Antibody binding to methylated-DNA--protein-cysteine methyltransferase

The surface that this antibody Fv covered on bacterial methylated-DNA--protein-cysteine methyltransferase consisted of a helix near the C-terminus and the loops around it. The helix presented a mixture of acidic and hydrophobic side chains.

Target sequence: MTELFVDFIKTPIGLVEVKANVKGLVSIAFIDEAERIGGNNSEHTDEAVKQLDEYFRGQRKTFSLNLDANGTEFQESVWKALVDVPYGETASYGEIAKRIGKPKAMRAVGAANGRNPLAIVVPCHRIIGSTGKLVGYASGVDRKTFLLDLESS

Starting Fv: VH: QVQLQQSGPEVVKPGASVKMSCKASGYTFTSYAMHWVRQKPGQGLDWIGYIYPGTGDTDYDEKFKGKATLTSDTSTSTAYMELSSLRSEDTAVYYCARVLGVVVYPGSFAYWGQGTLVTVSS VL: DIVMTQSPDSLAVSLGERVTMNCKSSQSLLAEFGVLFYLAWYQQKPGQSPKLLIYWAVIRASGVPDRFSGSGSGTDFTLTISSVQAEDVAVYYCQQYKSGITFGGGTKLEIK

Co-folded model of the target and the binder:
Amino acid sequence: MTELFVDFIKTPIGLVEVKANVKGLVSIAFIDEAERIGGNNSEHTDEAVKQLDEYFRGQRKTFSLNLDANGTEFQESVWKALVDVPYGETASYGEIAKRIGKPKAMRAVGAANGRNPLAIVVPCHRIIGSTGKLVGYASGVDRKTFLLDLESS
Amino acid sequence: QVQLQQSGPEVVKPGASVKMSCKASGYTFTSYAMHWVRQKPGQGLDWIGYIYPGTGDTDYDEKFKGKATLTSDTSTSTAYMELSSLRSEDTAVYYCARVLGVVVYPGSFAYWGQGTLVTVSS
Amino acid sequence: DIVMTQSPDSLAVSLGERVTMNCKSSQSLLAEFGVLFYLAWYQQKPGQSPKLLIYWAVIRASGVPDRFSGSGSGTDFTLTISSVQAEDVAVYYCQQYKSGITFGGGTKLEIK
């Protein structure tokens, strides 16, 4: 069994669970308090909690964390392109599809964006529709609005 | 620095139209909606509508449909509002305001122009 | 439309006093994630445009002094000035942005 380490941080938009293995972070997700299951922390979870705290306080714009979340080749290409969308900027699904060399794959990009295992650190909230209107976010549209407000402030 | 510079005061007669401007600087004009807000003398704030310069998309509060027309010119980073068929009750200060974040609507307003006073006087 | 009602219409206080003013919405402003509210507060000093003070009901905008704080939940919200300064003479407006955009009628703050 792969040992998982866990820690939690309360944020202005809810409780965030951070999970890591010995190599790095595998999950960053918003959870309900009732779903909280404790466990041992690690240097990876400690550093993630610290950097997330700095981010929500408006003090950090980029993350420096060891990541070990895995997906399909297509999913990982989307998440890699998401990381390149700078703090305070946005991109459309079509722009991401073009950047990964699959310009007709907008629906699949949206699905991969929604399956992002590392909320905030892989910035899926920075993807908006070409009209500037919100079109979805795995953790809820209201959280996406808050994160975009934070990054524009 | 984000700045919104509005055009100067207007004195017009009933029945006329007026077109005012809001020149934006210090940010990517096409990435944020521009909203307009009315404040009648000694009164509170009324939302008029928005334009998203990236697409030209607009929406209006019901009481301003047919009264206000929002446009923009992306080459000059300028938003415009035209008010038609002016009456004395349209005398007010009109503000442009940019939303805090990139979400077009709804939102809170981080940046405001200085206001344009429109006086409708016979 | 969500109706916003502010109270009181006006108040006068001495310098250094703690001030509270209230804003009530006709519907809950609670976000889906259940912890924050779609509510902003603005300060409008005489002859000036509005200035954003608070957003998400509790978050101070950049450059806003610590004496300003927002609180409340559901439909009932409060702006607090912990120790009023002379430069705080203004009208204060609340605004909801959960569904459409509507403002409260304002609370005028004066110094005795």
């Amino acid at each position: 069994m792969t040992e998982l380490f866990v820690d939690f941080i309360k944020t202005p938009i809810g409780l965030v669970e951070v999970k890591a293995n010995v190599k790095g972070l595998v999950s960053i997700a918003f959870i309900d308090e009732a779903e909280r299951i404790g466990g041992n922390n690690s240097e990876h979870t400690d550093e993630a909690v610290k950097q997330l705290d700095e981010y929500f306080r408006g003090q950090r714009k980029t993350f420096s964390l060891n990541l070990d979340a895995n997906g399909t080749e297509f999913q990982e290409s989307v998440w890699k392109a998401l990381v390149d969308v700078p703090y305070g900027e946005t991109a459309s699904y079509g722009e991401i599809a073009k950047r990964i060399g699959k310009p007709k794959a907008m629906r699949a990009v949206g699905a991969a964006n929604g399956r992002n295992p590392l909320a905030i650190v892989v910035p899926c909230h920075r993807i908006i529709g070409s009209t500037g209107k919100l079109v979805g976010y795995a953790s809820g549209v209201d959280r996406k609005t808050f994160l975009l407000d934070l990054e524009s402030s | 620095q984000v700045q919104l510079q509005q055009s100067g005061p207007e004195v017009v007669k009933p029945g006329a139209s007026v077109k005012m401007s809001c020149k934006a600087s210090g940010y990517t004009f096409t990435s944020y909606a521009m909203h307009w807000v009315r404040q009648k003398p000694g009164q509170g704030l009324d939302w008029i509508g928005y334009i998203y310069p990236g697409t030209g998309d607009t929406d209006y509060d019901e009481k301003f449909k047919g009264k206000a027309t929002l446009t923009s010119d992306t080459s000059t980073s300028t938003a415009y509002m035209e008010l038609s068929s002016l009456r004395s009750e349209d005398t007010a200060v009109y503000y442009c305001a940019r939303v805090l974040g990139v979400v077009v609507y709804p939102g809170s307003f981080a940046y405001w122009g200085q206001g344009t006073l429109v006086t409708v006087s016979s | 439309d969500i109706v916003m009602t502010q109270s009181p219409d006006s108040l006068a206080v001495s310098l250094g006093e703690r001030v509270t003013m209230n804003c009530k919405s006709s519907q809950s402003l609670l976000a889906e994630f259940g912890v924050l509210f779609y509510l902003a507060w603005y300060q409008q000093k005489p002859g000036q445009s509005p200035k954003l003070l608070i957003y998400w009901a509790v978050i101070r905008a950049s450059g806003v002094p610590d004496r300003f704080s927002g609180s409340g939940s559901g439909t009932d919200f409060t702006l607090t000035i912990s120790s009023v300064q002379a430069e705080d003479v203004a009208v204060y407006y609340c605004q909801q942005y959960k569904s459409g955009i509507t403002f409260g009628g304002g609370t005028k703050l004066e110094i005795k």

All structures and outcomes described here were computed predictions, and none was measured in a laboratory. Numbering runs sequentially along each chain, and antibody residues are marked heavy or light.

At the start, CDR-L1 lay against target Pro12, Ile13, Asp142, Arg143 and Phe146, while CDR-L2 met target Thr145, Phe146 and Asp149. CDR-H3 covered the far end of the helix and neighbouring loops, and CDR-H2 reached the target loop from Thr131 to Lys133. This design served as the first lead.

1. Heavy Leu100Tyr gave a poorer predicted binder than the starting design. The leucine had rested against target Asp149 and Ser153, whereas the mutant could not be placed reliably on the target. A rigid aromatic ring may have fitted badly at the end of the helix.

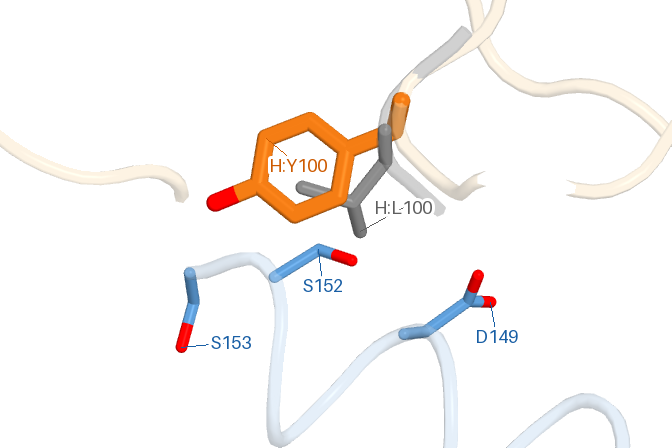
Heavy Leu100Tyr, with the old side chain in gray, the new one in orange, and target Asp149, Ser152 and Ser153 in blue. In every panel, a dashed line is a polar contact in that particular model; the description keeps to bonds found in a majority of the models.

2. With heavy Gly101Lys/light Leu36Phe, the modelled interaction got weaker. The glycine had grazed target Leu148, Asp149 and Ser152, and the leucine had lain against target Pro12 and Phe146. Both replacements added bulk, but without a dependable model of the complex, crowding remained a guess.

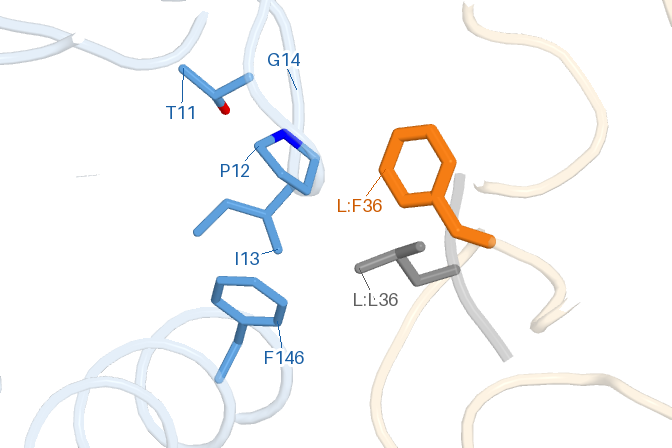
Light Leu36Phe beside target Pro12, Ile13 and Phe146.

3. Heavy Leu100Lys/light Ile59Leu left predicted binding about the same, and the pair was not kept. Heavy Lys100 traded the leucine's packing for hydrogen bonds to the backbone of target Asp149 and, through its own backbone, to target Ser152. Light Leu59 still touched target Phe146. Heavy Gly101 and Tyr111 gained hydrogen bonds while light Val35 lost target Ile13, so gains and losses may have cancelled.

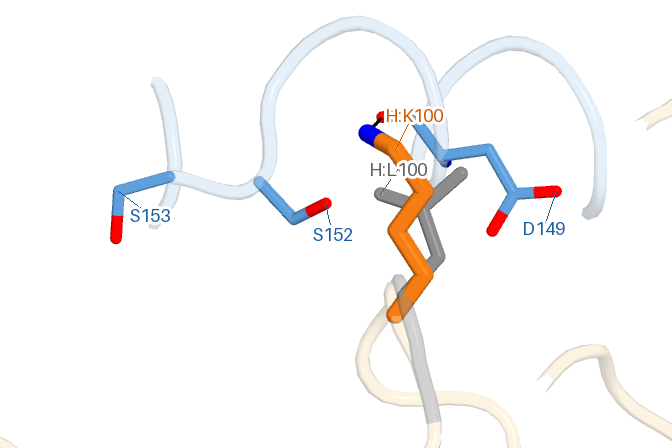
Heavy Leu100Lys with target Asp149, Ser152 and Ser153.

4. The mutant heavy Asp57Ile/Gly101Thr was a poorer predicted binder. It removed the carboxylate that had formed a salt bridge with target Lys133 and put a branched side chain next to the helix. Either could have hurt, and its position on the target was uncertain.

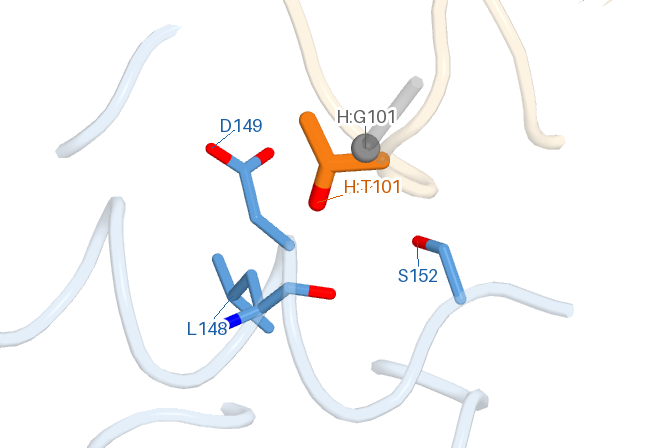
Heavy Gly101Thr near target Leu148, Asp149 and Ser152.

5. Light Phe33Leu/Tyr38Phe weakened the modelled interaction. The ring of light Phe33 had contacted target Ile13, Asp142 and Arg143, and light Tyr38 had hydrogen-bonded to target Asp142. No trustworthy arrangement emerged for the mutant, but losing an aromatic face and a hydroxyl plausibly loosened this region.

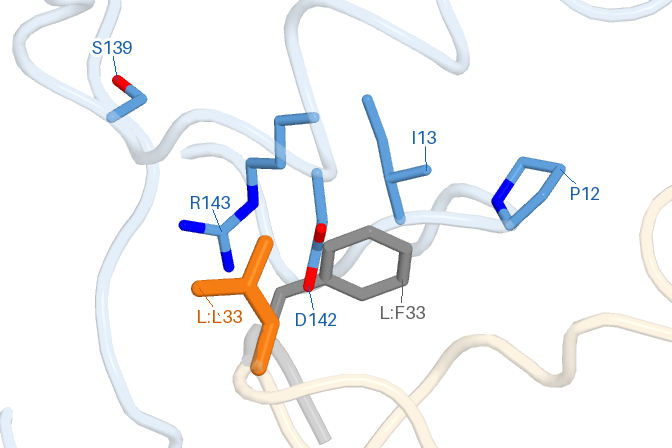
Light Phe33Leu among target Ile13, Asp142 and Arg143.

6. Heavy Gly101Tyr/Val104Thr made a poorer predicted binder. A large ring replaced the glycine beside the helix, and a polar threonine replaced the valine that had touched target Gly132. The new contacts could not be established, so neither replacement could be singled out.

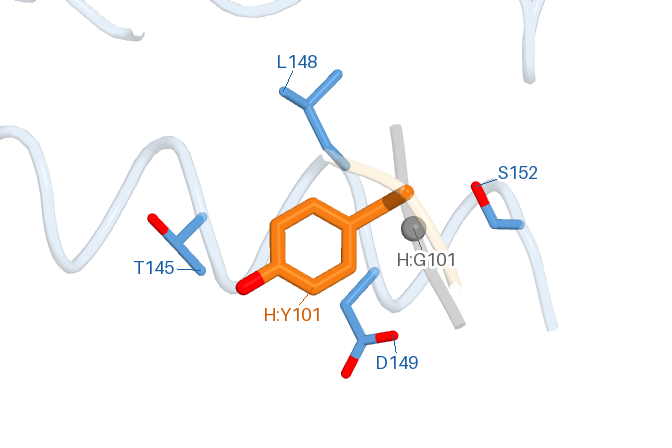
Heavy Gly101Tyr alongside target Thr145, Leu148, Asp149 and Ser152.

7. After light Ala31Val/Leu36Gln, the modelled interaction was weaker. The alanine had sat against target Asp142, and the leucine against target Pro12 and Phe146. A polar amide probably suited that hydrophobic patch less well, although valine might also have been too large. The mutant's placement was too doubtful to tell.

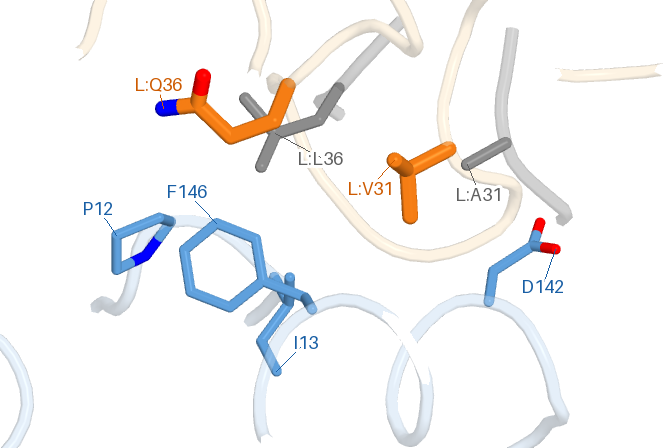
Light Ala31Val/Leu36Gln with target Pro12, Ile13, Asp142 and Phe146.

8. Heavy Tyr52Arg/Val103Ile was a poorer predicted binder. The tyrosine had covered target Thr131 and Gly132, and the valine had met target Leu134 and Thr145. Positive charge near target Lys133 or extra bulk against the helix could have been responsible, but there was no reliable geometry to examine.

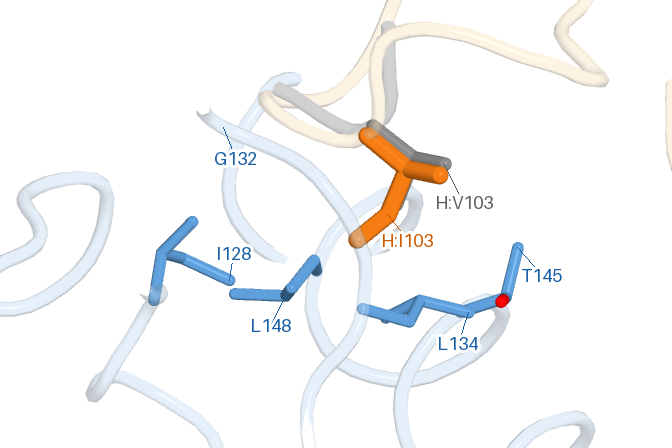
Heavy Val103Ile near target Leu134, Thr145 and Leu148.

9. For heavy Tyr50Gln/light Phe33Asp, the modelled interaction got weaker. The tyrosine had only brushed target Lys133, whereas the phenylalanine had spanned target Ile13 and the start of the helix. The mutant found no well-defined binding mode. Exchanging a ring for a carboxylate near target Asp142 may have cost packing and added repulsion.

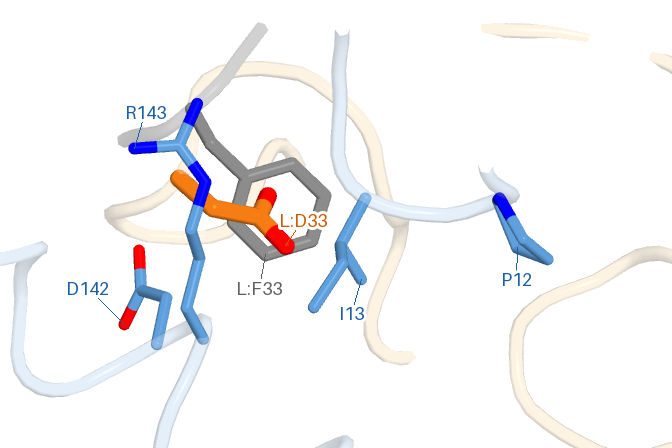
Light Phe33Asp, laid onto the earlier design's pose, with target Pro12, Ile13, Asp142 and Arg143.

10. Heavy Asp57Val/Gly101Leu produced a poorer predicted binder, leaving the starting design as the current lead. Like mutant 4, it removed the partner of target Lys133, enlarged the glycine and could not be positioned with confidence. Every mutant that replaced heavy Gly101 fared worse, suggesting little room there, though each carried a second replacement.

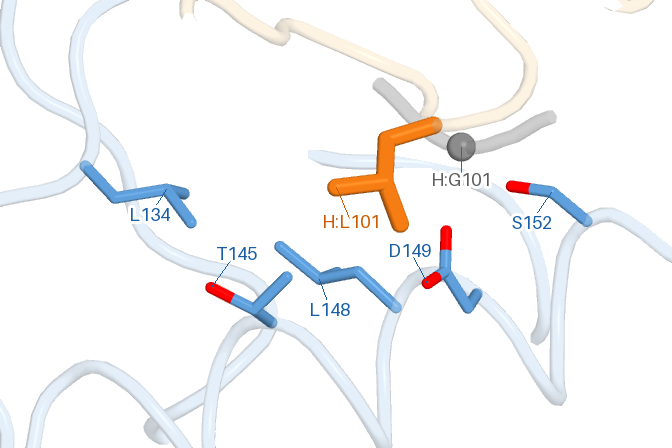
Heavy Gly101Leu beside target Thr145, Leu148, Asp149 and Ser152.

11. Light Glu32Asp/Tyr38Lys made the modelled interaction far stronger and became the current lead. Light Lys38 formed a salt bridge with target Asp142, where tyrosine had offered a neutral hydrogen bond. The shorter light Asp32 kept its backbone hydrogen bond to that residue and added bonds to the backbone of target Val141 and Asp142. The first turn of a helix exposes amide groups that suit a carboxylate, which may have offset the persisting like charge of target Asp142. Light Val35 lost its contact with target Ile13. The gain belonged to the pair, since neither replacement was tried alone.

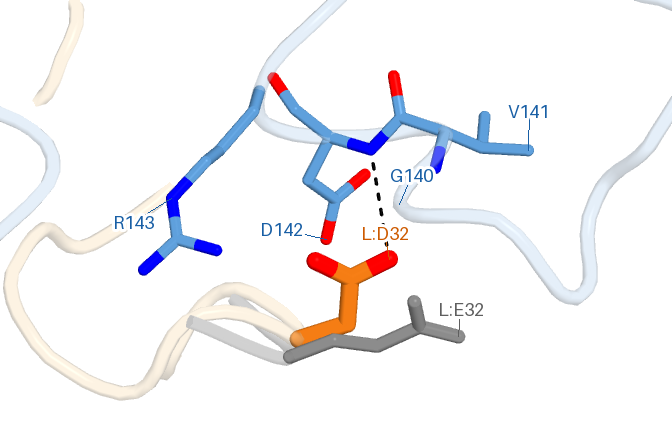
Light Glu32Asp with target Gly140, Val141, Asp142 and Arg143.

12. Heavy Val102Ile was a poorer predicted binder than the new lead. In that lead the valine touched target Thr90, Ile128 and Leu148, and isoleucine touched the same residues. The contacts did not explain the loss.

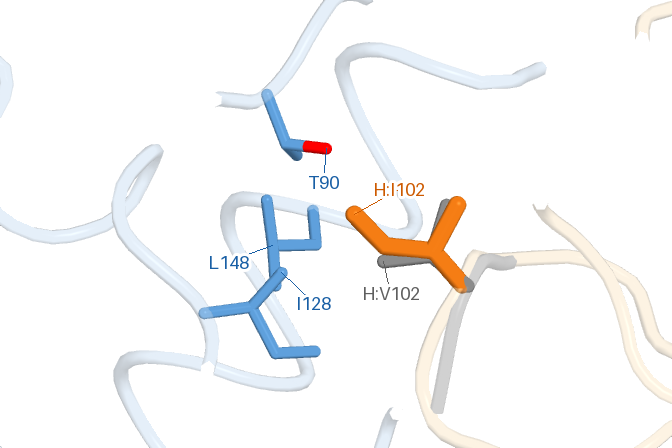
Heavy Val102Ile near target Thr90, Ile128 and Leu148.

13. With heavy Val102Pro, the modelled interaction got stronger, and the replacement was carried forward. Proline stayed against target Thr90 and Leu148 but gave up target Ile128, so new contacts were not the explanation. Its ring restricts the backbone and may have held CDR-H3 in a favorable shape.

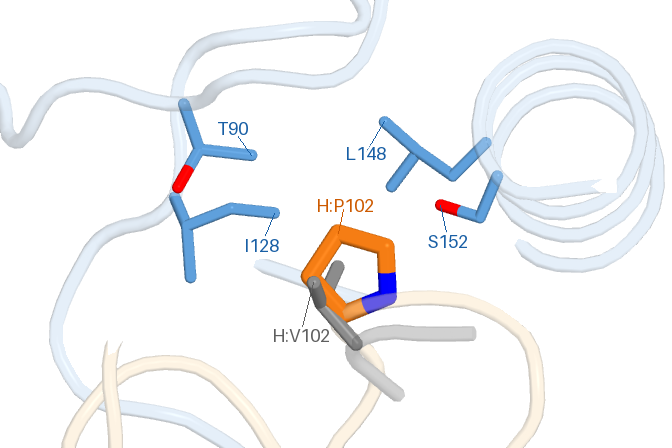
Heavy Val102Pro with target Thr90, Ile128, Leu148 and Ser152.

14. Heavy Tyr32His/Leu100Pro gave a poorer predicted binder. Histidine lost the tyrosine's faint contact with target Gly88 and Ser152, and proline retained target Asp149 but not Ser153. The current lead's hydrogen bond from the heavy Gly101 backbone to target Asp149 also disappeared, perhaps because a proline at this position distorted the loop.

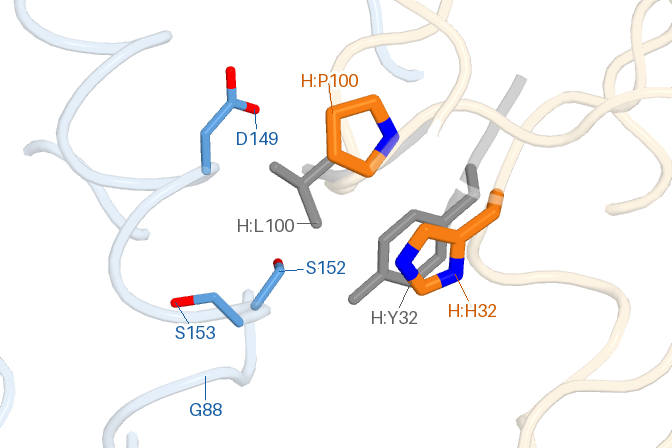
Heavy Tyr32His/Leu100Pro with target Gly88, Asp149, Ser152 and Ser153.

15. Heavy Thr55His/Pro102Trp weakened the modelled interaction. Histidine lay against target Thr131 and hydrogen-bonded to its backbone, where threonine had hardly reached. Tryptophan kept target Leu148 and exchanged target Thr90 for Ile128, Gly132 and Leu134. Meanwhile light Asp32 lost its bond to the backbone of target Val141, suggesting that the added bulk disturbed the fit elsewhere.

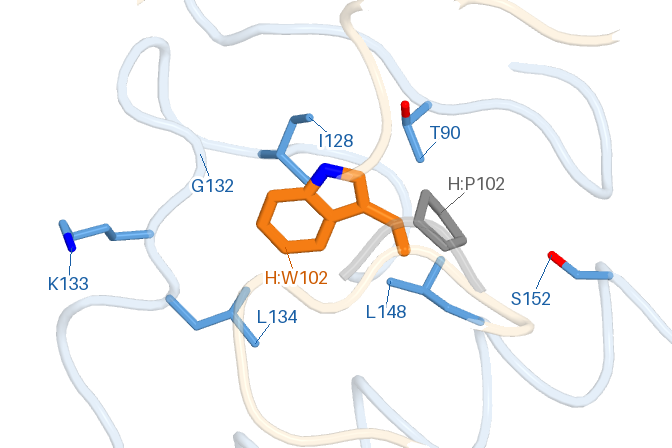
Heavy Pro102Trp among target Thr90, Ile128, Gly132, Leu134 and Leu148.

16. The mutant heavy Val103Thr/light Val35Leu was a better predicted binder and took over as the current lead. Light Val35 had only skimmed target Pro12 and Gly14, while the longer leucine reached the hydrophobic target Ile13. Heavy Thr103 lost the valine's contact with target Thr145 and made no lasting one of its own, but heavy Tyr105 settled against target Leu134 and Val141. Either area of new packing could have supplied the gain.

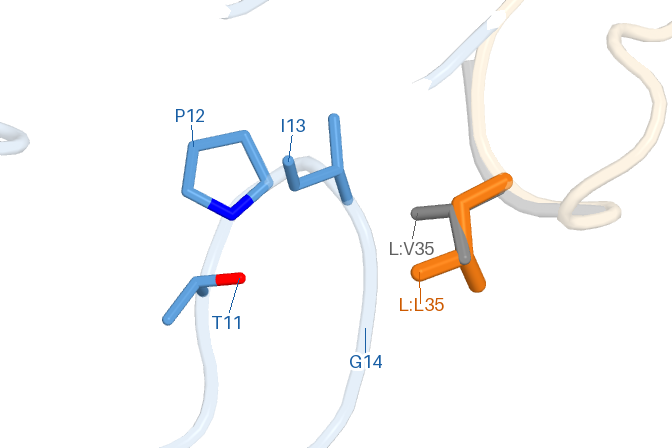
Light Val35Leu beside target Thr11, Pro12, Ile13 and Gly14.

17. Light Tyr55Phe left the modelled interaction essentially unchanged and was not adopted. This framework tyrosine had scarcely met target Asp149 and Ser153, and phenylalanine rested against both. Heavy Leu100 also gained contact with target Ser153, and heavy Val104 formed a backbone-to-backbone hydrogen bond with target Gly132. Why these additions brought no benefit was unclear.

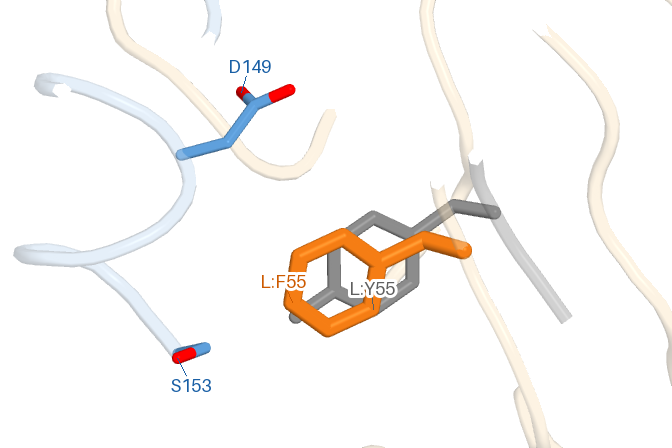
Light Tyr55Phe near target Asp149 and Ser153.

The best design was mutant 16, which carried heavy Val102Pro/Val103Thr and light Glu32Asp/Val35Leu/Tyr38Lys. It was a far better predicted binder than the start, and its interface was modelled with confidence.

Final Fv: VH: QVQLQQSGPEVVKPGASVKMSCKASGYTFTSYAMHWVRQKPGQGLDWIGYIYPGTGDTDYDEKFKGKATLTSDTSTSTAYMELSSLRSEDTAVYYCARVLGPTVYPGSFAYWGQGTLVTVSS VL: DIVMTQSPDSLAVSLGERVTMNCKSSQSLLADFGLLFKLAWYQQKPGQSPKLLIYWAVIRASGVPDRFSGSGSGTDFTLTISSVQAEDVAVYYCQQYKSGITFGGGTKLEIK

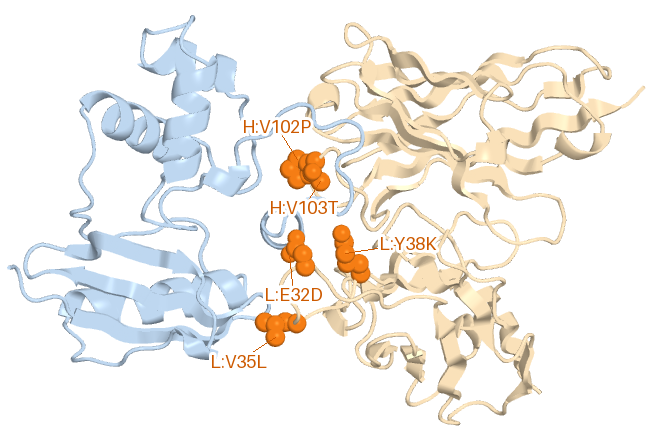
The whole final complex, with the target in pale blue, the binder in pale orange and side chains that differ from the start as orange spheres.

The predictions favored, above all, a polar grip on the start of the target helix: a short carboxylate at light 32 for the backbone, together with a lysine at light 38 for target Asp142. Around this they favored a hydrophobic cover, with a small light Ala31, an aromatic light Phe33 and leucines at light 35 and 36 spread over target Asp142, Ile13, Pro12 and Phe146. Light Trp56 and Ile59 also covered target Phe146, and the tryptophan hydrogen-bonded to target Asp149.

On the heavy chain, the predictions favored a flexible side chain such as leucine at 100, glycine at 101 with its backbone bonded to target Asp149, and proline at 102 against target Thr90 and Leu148. With threonine at heavy 103, the ring of heavy Tyr105 lay on target Leu134 and Val141. The predictions argued against tyrosine at heavy 100 and larger residues at heavy 102. Less certainly, because the evidence came from paired replacements, they also discouraged proline at heavy 100, any side chain at heavy 101, loss of the heavy Asp57 charge, and replacement of light Phe33 or Leu36.